Q: Which surface of the target, a plasmid stabilization protein from Flavobacteriales, does this nanobody cover?

A: It covers a strand near the N-terminus and two helical stretches with both acidic and hydrophobic side chains. All structures and binding effects here are computed, so however plausible they seem, none has been measured.

Q: The target sequence is: MGYKLQISEAADSDITHAIAYYEHIRKGLSIDFELCLEEGYADILRTPLGYQYRYEEVRVKFIRRFPFGIHYLVEGTDIYVLSVFHTSQNPKKWTNRLSSE

The starting nanobody, numbered sequentially along its chain, is: QVQLVESGGGSVQAGGSLRLSCAASGQIISRDAFGWFRQAPGKEREGVAALSDSSGIIYYADSVKGRFTVSLDNAKNTVYLQMNSLKPEDTALYYCAAVYSLLGRFRSPEAYEYWGQGTQVTVSA

A model of the two together, with the target as the first chain:
């Protein structure tokens, strides 16, 4: 019984923007962000159902050191990462992504 | 250094399937990330699918999700792209790419260090 973690196109864009932001602030800071994100993914893969619902069936895992949350759904053994948002971002962004297309 | 060679392209009718292969040689390590990109004439290269096997992470572009499957055979150092339910819009030159470790930016060509020469996929209506 193994879980697979799939990054959505929208979440990939979120990560790309965050990496660019932190690299601009201080060279090498984006590497620290990526490491904390990797820990977040590992935590989700270890206990996919262990984190709180934030909106509808979307769960959120907050990463260490950086004010970001990994927003994901679990369907069977598939984990779908919908977004990687700054903790103060508007919940309506999440609703738009759930409506698909 | 890493060398990537794509194969398996060809012509099919809409609704058909193709499996692309990307043979990797050189100093490949288990943490490498692999991606598939495509470029139609007059368009920019777009990321289609990617994986990082060591991290358990997979990426699919919205346009191919549910139709395409990316996989890696570590024993053969070969990355595959299974393309089902093909559409004329999938017609493009398909490239394989690789980089040491990647956790995001899967669709961004600048995130990848090594590239193949490409294999043509043509889907007729």
């Amino acid at each position: 019984m193994g879980y697979k973690l799939q990054i959505s196109e929208a979440a990939d864009s979120d990560i790309t923007h965050a990496i660019a932001y932190y690299e601009h602030i201080r060279k090498g800071l984006s590497i620290d962000f990526e490491l904390c994100l990797e820990e977040g993914y590992a935590d989700i893969l270890r206990t996919p159902l262990g984190y709180q619902y934030r909106y509808e069936e979307v769960r959120v895992k907050f990463i260490r050191r950086f004010p970001f949350g990994i927003h994901y759904l679990v369907e069977g053994t598939d984990i779908y990462v919908l977004s990687v948002f700054h903790t103060s971002q508007n919940p309506k962004k999440w609703t738009n992504r759930l409506s698909s297309e | 250094q890493v060398q990537l060679v794509e194969s398996g392209g060809g012509s099919v009718q809409a609704g058909g399937s193709l499996r692309l292969s990307c043979a990797a040689s050189g100093q490949i390590i288990s943490r490498d990330a692999f991606g598939w990109f495509r470029q139609a004439p007059g368009k920019e290269r777009e990321g289609v699918a990617a994986l990082s096997d060591s991290s358990g992470i997979i990426y699919y572009a919205d346009s191919v999700k549910g139709r395409f499957t990316v996989s890696l055979d570590n024993a053969k150092n070969t990355v595959y792209l299974q393309m089902n339910s093909l559409k004329p819009e999938d017609t493009a030159l398909y490239y394989c790419a690789a980089v040491y470790s990647l956790l995001g930016r899967f669709r961004s060509p600048e995130a990848y260090e090594y590239w193949g020469q490409g294999t043509q996929v043509t889907v007729s209506a």

What does the edit R107A do in the binder's CDR3?

A: R107 forms a salt bridge and a backbone hydrogen bond with target D12, and also hydrogen-bonds to S13. The candidate ranks higher and becomes the running best. Alanine keeps only the backbone bond, and binder R31 loses its salt bridge to target E38. The lost contacts don't explain the gain, though a small side chain may fit more easily.

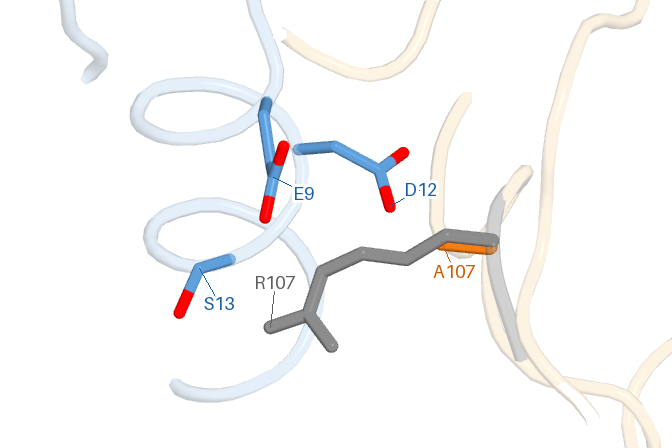
R107A is shown near target E9, D12 and S13, with the old side chain gray, the new one orange and target residues blue. The close-ups each come from a single predicted structure, whose polar contacts are dashed; the discussion ignores those that don't recur across predictions.

Q: What about Y59L in CDR2?

A: Y59 lies against target S8, E9 and D12, where the strand leads into a helix. The edit is predicted to be strongly deleterious, and no reliable binding pose emerges. Leucine probably cannot cover this patch as the broad aromatic ring does.

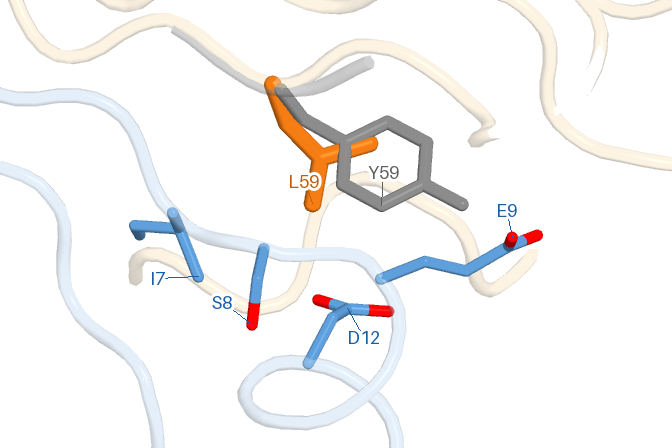
Y59L is shown with target I7, S8, E9 and D12.

Q: And G56S, in the same loop?

A: In the running best, G56 only grazes target L5. Serine is computed to be favorable and is carried forward. It makes a backbone-to-backbone hydrogen bond with L5, while binder I58 gains contact with K4 and binder F106 stops packing against D12. Replacing flexible glycine may steady the loop along the target's strand.

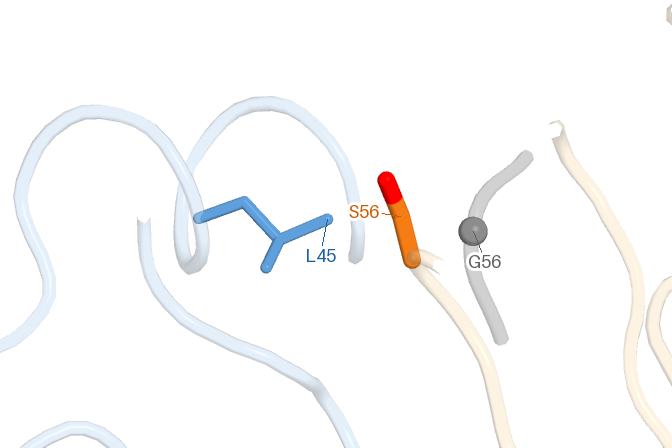
G56S is shown with target L45.

Q: How does A107I fare?

A: A107 holds target D12 through a backbone hydrogen bond. This candidate ranks far lower than the running best. Isoleucine presses against D12 and the bond disappears. Since arginine also trails alanine, the site seems to prefer little bulk.

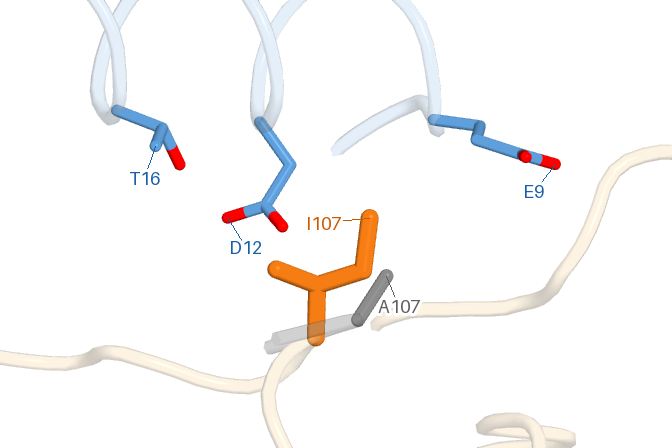
A107I is shown with target E9, D12 and T16.

Q: What happens with L103I in CDR3?

A: L103 rests against target E38. The edit is predicted to be neutral and is not kept. Isoleucine merely brushes E34 and E38, and binder I58 loses contact with K4, so leucine's packing probably contributes little.

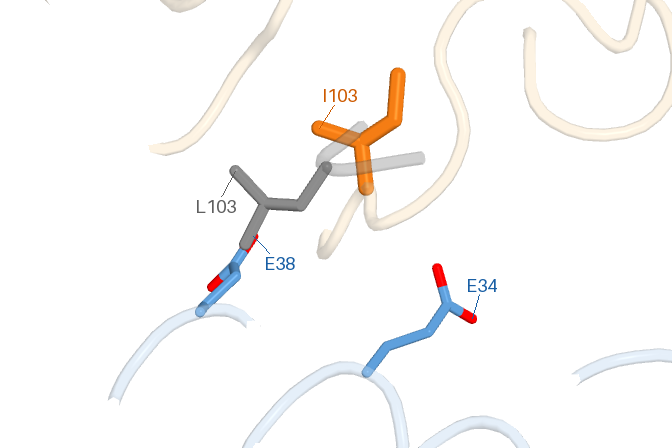
L103I is shown with target E34 and E38.

Q: What does S56P do?

A: S56 pairs with target L5 through the backbone. With proline the design ranks about the same, so serine stays. The bond survives and the ring touches K4 and L45, while binder F106 shifts its packing from I7 to D12. Serine's hydroxyl appears dispensable.

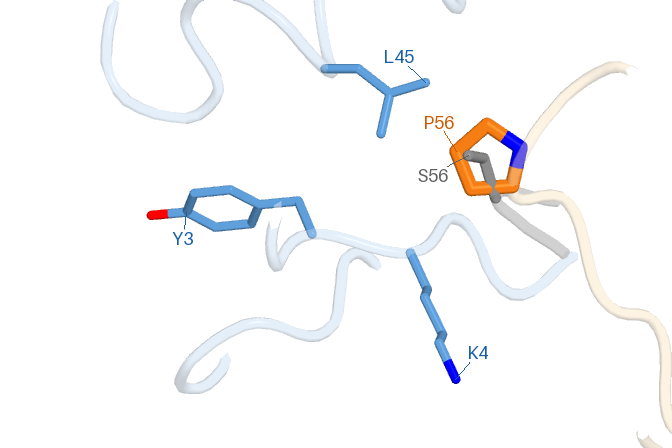
S56P is shown with target Y3, K4 and L45.

Q: And S108R in CDR3?

A: S108 hardly reaches target T16. Arginine is computed to be unfavorable. It packs against T16 but finds no salt bridge, so it may restrict a long, charged side chain for little return.

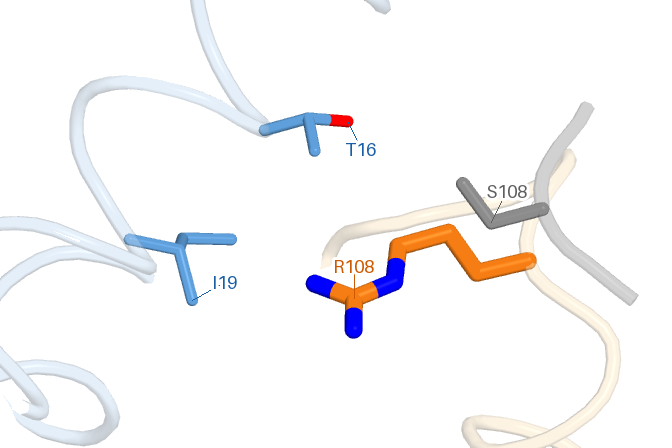
S108R is shown with target T16 and I19.

Q: What about G104A, also in CDR3?

A: G104 makes only glancing contact with target D12 and I15. The ranking is essentially unchanged, and the edit is dropped. Alanine touches E34 and binder L102 picks up E38, suggesting room for a side chain, though a methyl group alone brings no clear gain.

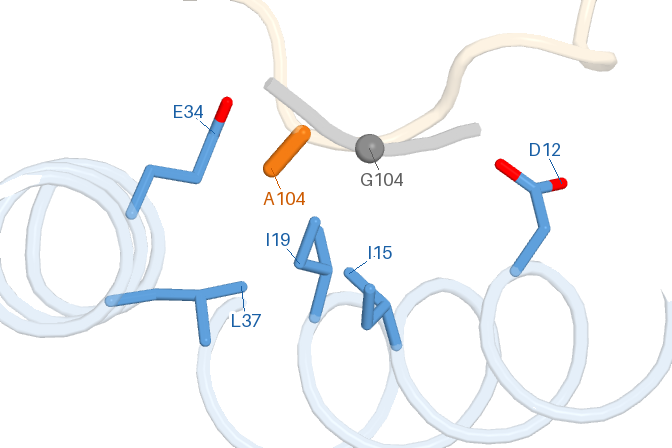
G104A is shown with target D12, I15, I19, E34 and L37.

Q: How does Y59S compare?

A: Y59 now spans target I7, S8, E9 and D12. The candidate ranks much worse. Serine retains only I7, and binder I58 and F106 lose packing on the strand. New contacts from binder L102 and L103 to the helix around target L35 apparently cannot make up for the ring.

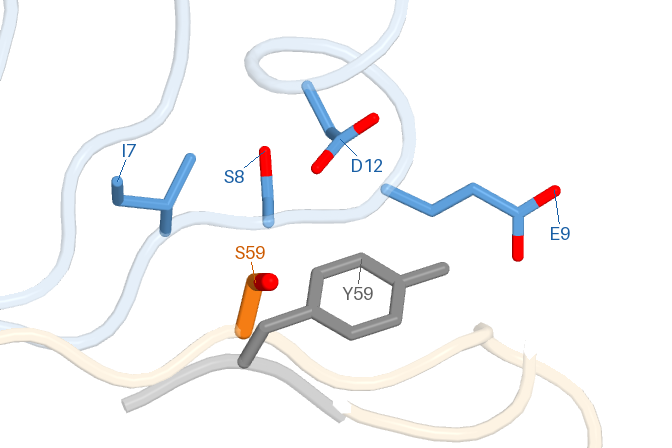
Y59S is shown with target I7, S8, E9 and D12.

Q: What does R105F do in CDR3?

A: R105 lies across target T16 and I19, with a backbone hydrogen bond to D12. Phenylalanine is predicted to be deleterious. It preserves all of those contacts, although binder F106 loses I7. The cause is unclear, but arginine's flexibility or positive charge may suit this acidic surface.

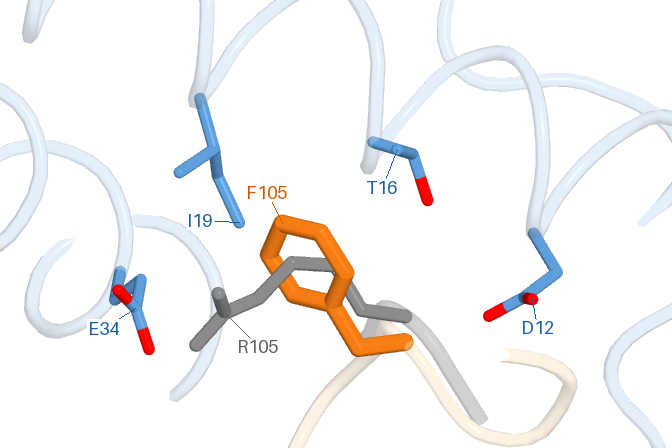
R105F is shown with target D12, T16, I19 and E34.

Q: What about S56Y together with I58L?

A: Both CDR2 residues bond to the backbone of target L5, and I58 also bonds to I7 and packs against K4. The pair ranks far lower, with no dependable pose. Strand pairing may be disrupted, but this candidate alone cannot show which edit is responsible.

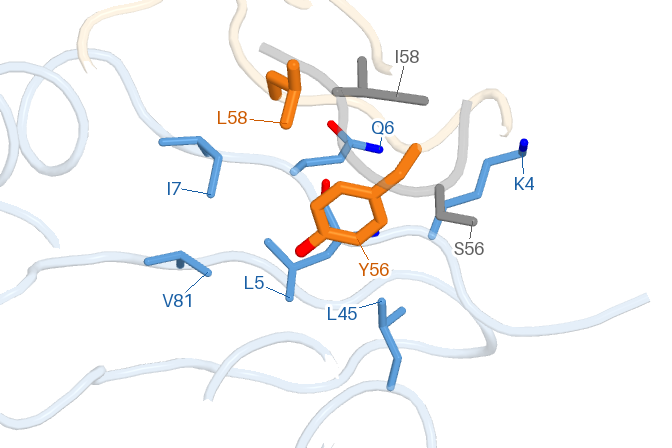
S56Y and I58L are overlaid on the earlier design's pose, with target K4, L5, Q6, I7 and L45.

Q: And I58W with Y59D?

A: I58 runs along target K4, L5 and I7, while Y59 covers I7 through D12. Together the edits are computed to be highly unfavorable, and the binder's placement becomes uncertain. Tryptophan may crowd the strand, and aspartate would replace the ring with a negative charge near E9 and D12. Their effects cannot be separated.

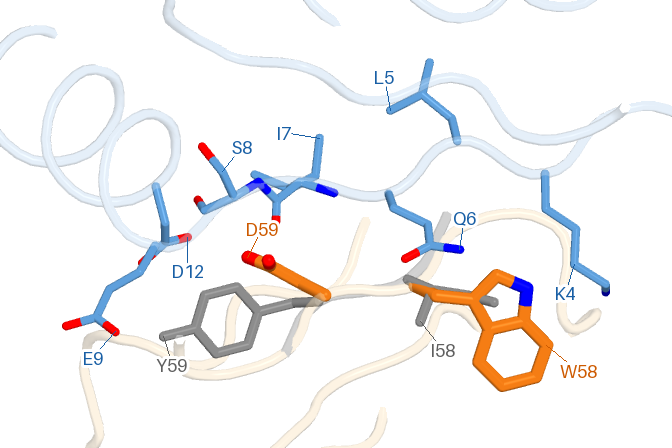
I58W and Y59D are overlaid on the earlier design's pose, with target residues K4 through E9 and D12.

Q: How do I29V in CDR1 and S101G in CDR3 fare together?

A: Neither original residue touches the target consistently. The combination is predicted to be neutral and is left behind. The replacements also lack stable contacts, which probably explains the result, although binder L102 gains packing against L35 and E38.

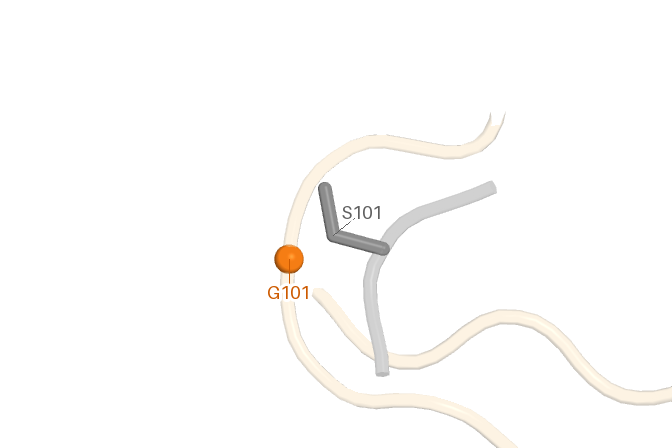
S101G is shown, with no target residue close enough to be drawn.

Q: What does I58L do by itself?

A: I58 contacts target K4 and makes backbone bonds with L5 and I7. The candidate ranks far worse and has no trustworthy pose, so this edit could account for the result with S56Y. Isoleucine branches at its beta carbon, which favors an extended backbone. Leucine branches farther out and may support the pairing less well.

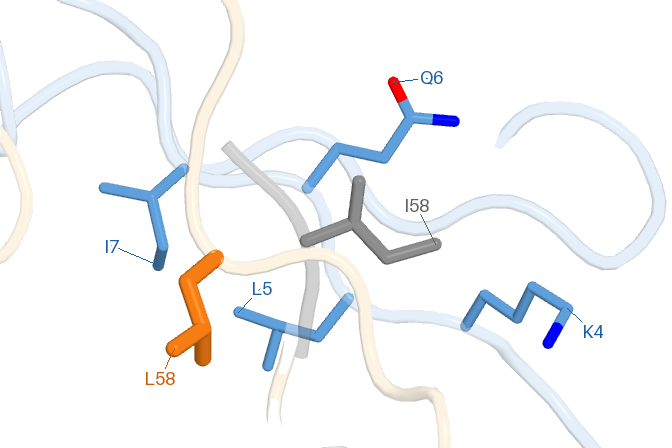
I58L is overlaid on the earlier design's pose, with target K4, L5, Q6 and I7.

Q: What about I57D with I58R?

A: I57 nestles against target L5, I7 and Y41, beside the strand-pairing I58. This pair is predicted to be severely deleterious, and no clear pose is found. Burying aspartate in a hydrophobic patch is probably costly, and arginine lacks beta branching and could repel K4. Either edit might be responsible.

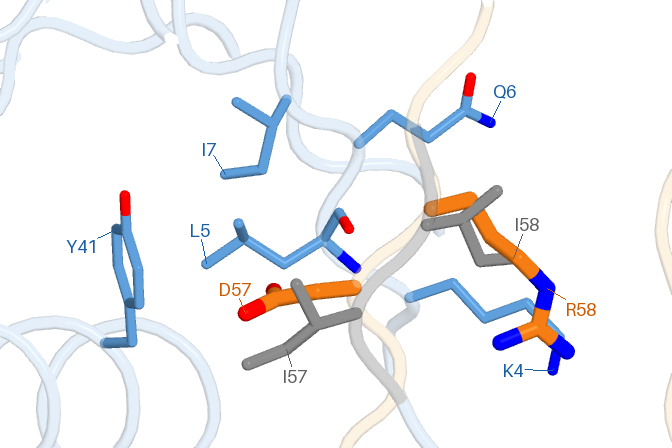
I57D and I58R are overlaid on the earlier design's pose, with target K4, L5, Q6, I7 and Y41.

Q: And S56N?

A: S56 contributes its backbone bond to target L5. Asparagine ranks neither better nor worse, so serine remains. The bond persists, L45 comes into contact, and binder F106 again trades I7 for D12. As with proline, the backbone seems to matter more than the particular side chain.

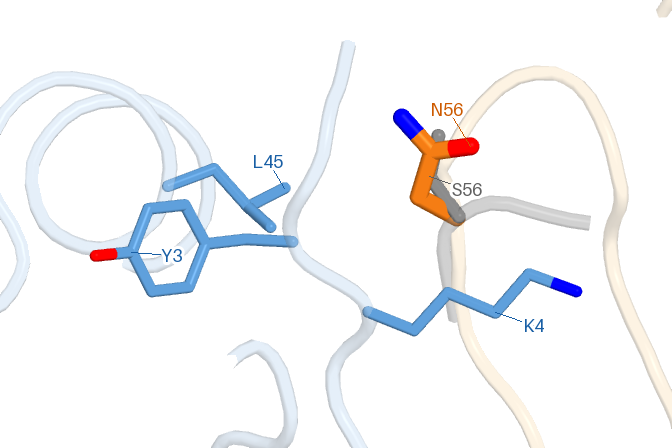
S56N is shown with target Y3, K4 and L45.

Q: How does Y59R fare?

A: Y59 sits over target I7, S8 and the acidic E9 and D12. Arginine is computed to be strongly unfavorable. It keeps I7 and forms a salt bridge with D12, but gives up S8 and E9, while binder F106 loses its I7 packing and D12 bond. Charge pairing seems a poor substitute for the ring's shape.

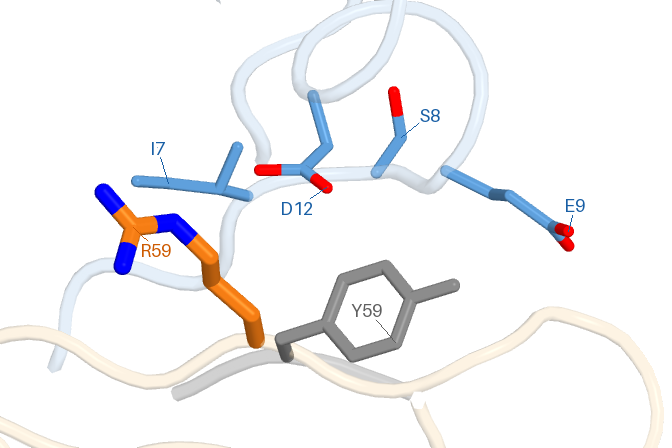
Y59R is shown with target I7, S8, E9 and D12.

Q: What happens with I58V and G104T together?

A: I58 pairs with target L5 and I7 and touches K4, whereas G104 skims D12 and I15. The candidate ranks better, and both edits enter the running best. Valine, also beta-branched, keeps isoleucine's contacts and adds Q6. Threonine hydrogen-bonds to E34 and packs against E34 and L37, while binder L102 settles onto E34, L35 and E38. Either edit could supply the gain, since neither appears alone.

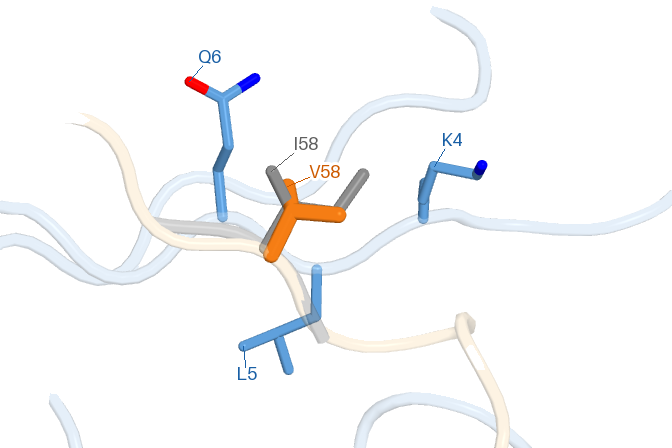
I58V is shown with target K4, L5 and Q6.

Q: And V58L with R105F?

A: V58 touches target K4 and Q6 and bonds to L5 and I7, while R105 rests on T16 and I19. The candidate ranks much lower, without a reliable pose. Both replacements are unfavorable singly in the earlier design, leucine more so, which suggests that losing beta branching is again the main problem.

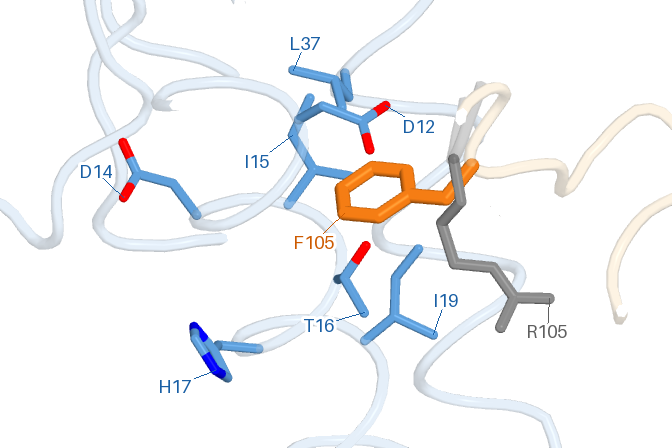
R105F is overlaid on the earlier design's pose, with target D12, I15, T16, I19 and L37 among the residues drawn.

Q: Which design is best overall?

A: The one carrying G56S, I58V, G104T and R107A ranks far higher than the start, and its interface is predicted with confidence.

Its sequence is: QVQLVESGGGSVQAGGSLRLSCAASGQIISRDAFGWFRQAPGKEREGVAALSDSSSIVYYADSVKGRFTVSLDNAKNTVYLQMNSLKPEDTALYYCAAVYSLLTRFASPEAYEYWGQGTQVTVSA

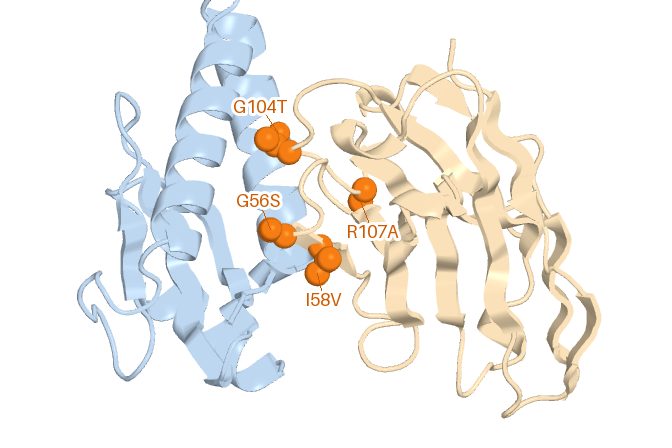
The final complex is shown with the target pale blue, the binder pale orange and side chains that differ from the start as orange spheres.

Q: What does this target want from a binder?

A: The predictions favor a CDR2 that pairs backbone to backbone with target L5 and I7. They prefer beta-branched valine or isoleucine at binder position 58, and tyrosine at 59 to cover the turn into the helix. Serine, proline or asparagine suits 56. Hydrophobic I57 matches target L5, I7 and Y41, though it is never varied alone.

In CDR3, the predictions favor small alanine at 107, bonding to target D12 through the backbone as binder F106 does, and arginine at 105 across T16 and I19. Threonine at 104 and leucine at 102 meet the helix around E34, although their separate contributions are unknown.

The predictions argue against leucine at 58, replacing the ring at 59, phenylalanine at 105, bulk at 107 and arginine at 108. Even on this acidic surface, shape and backbone pairing appear to count for more than salt bridges.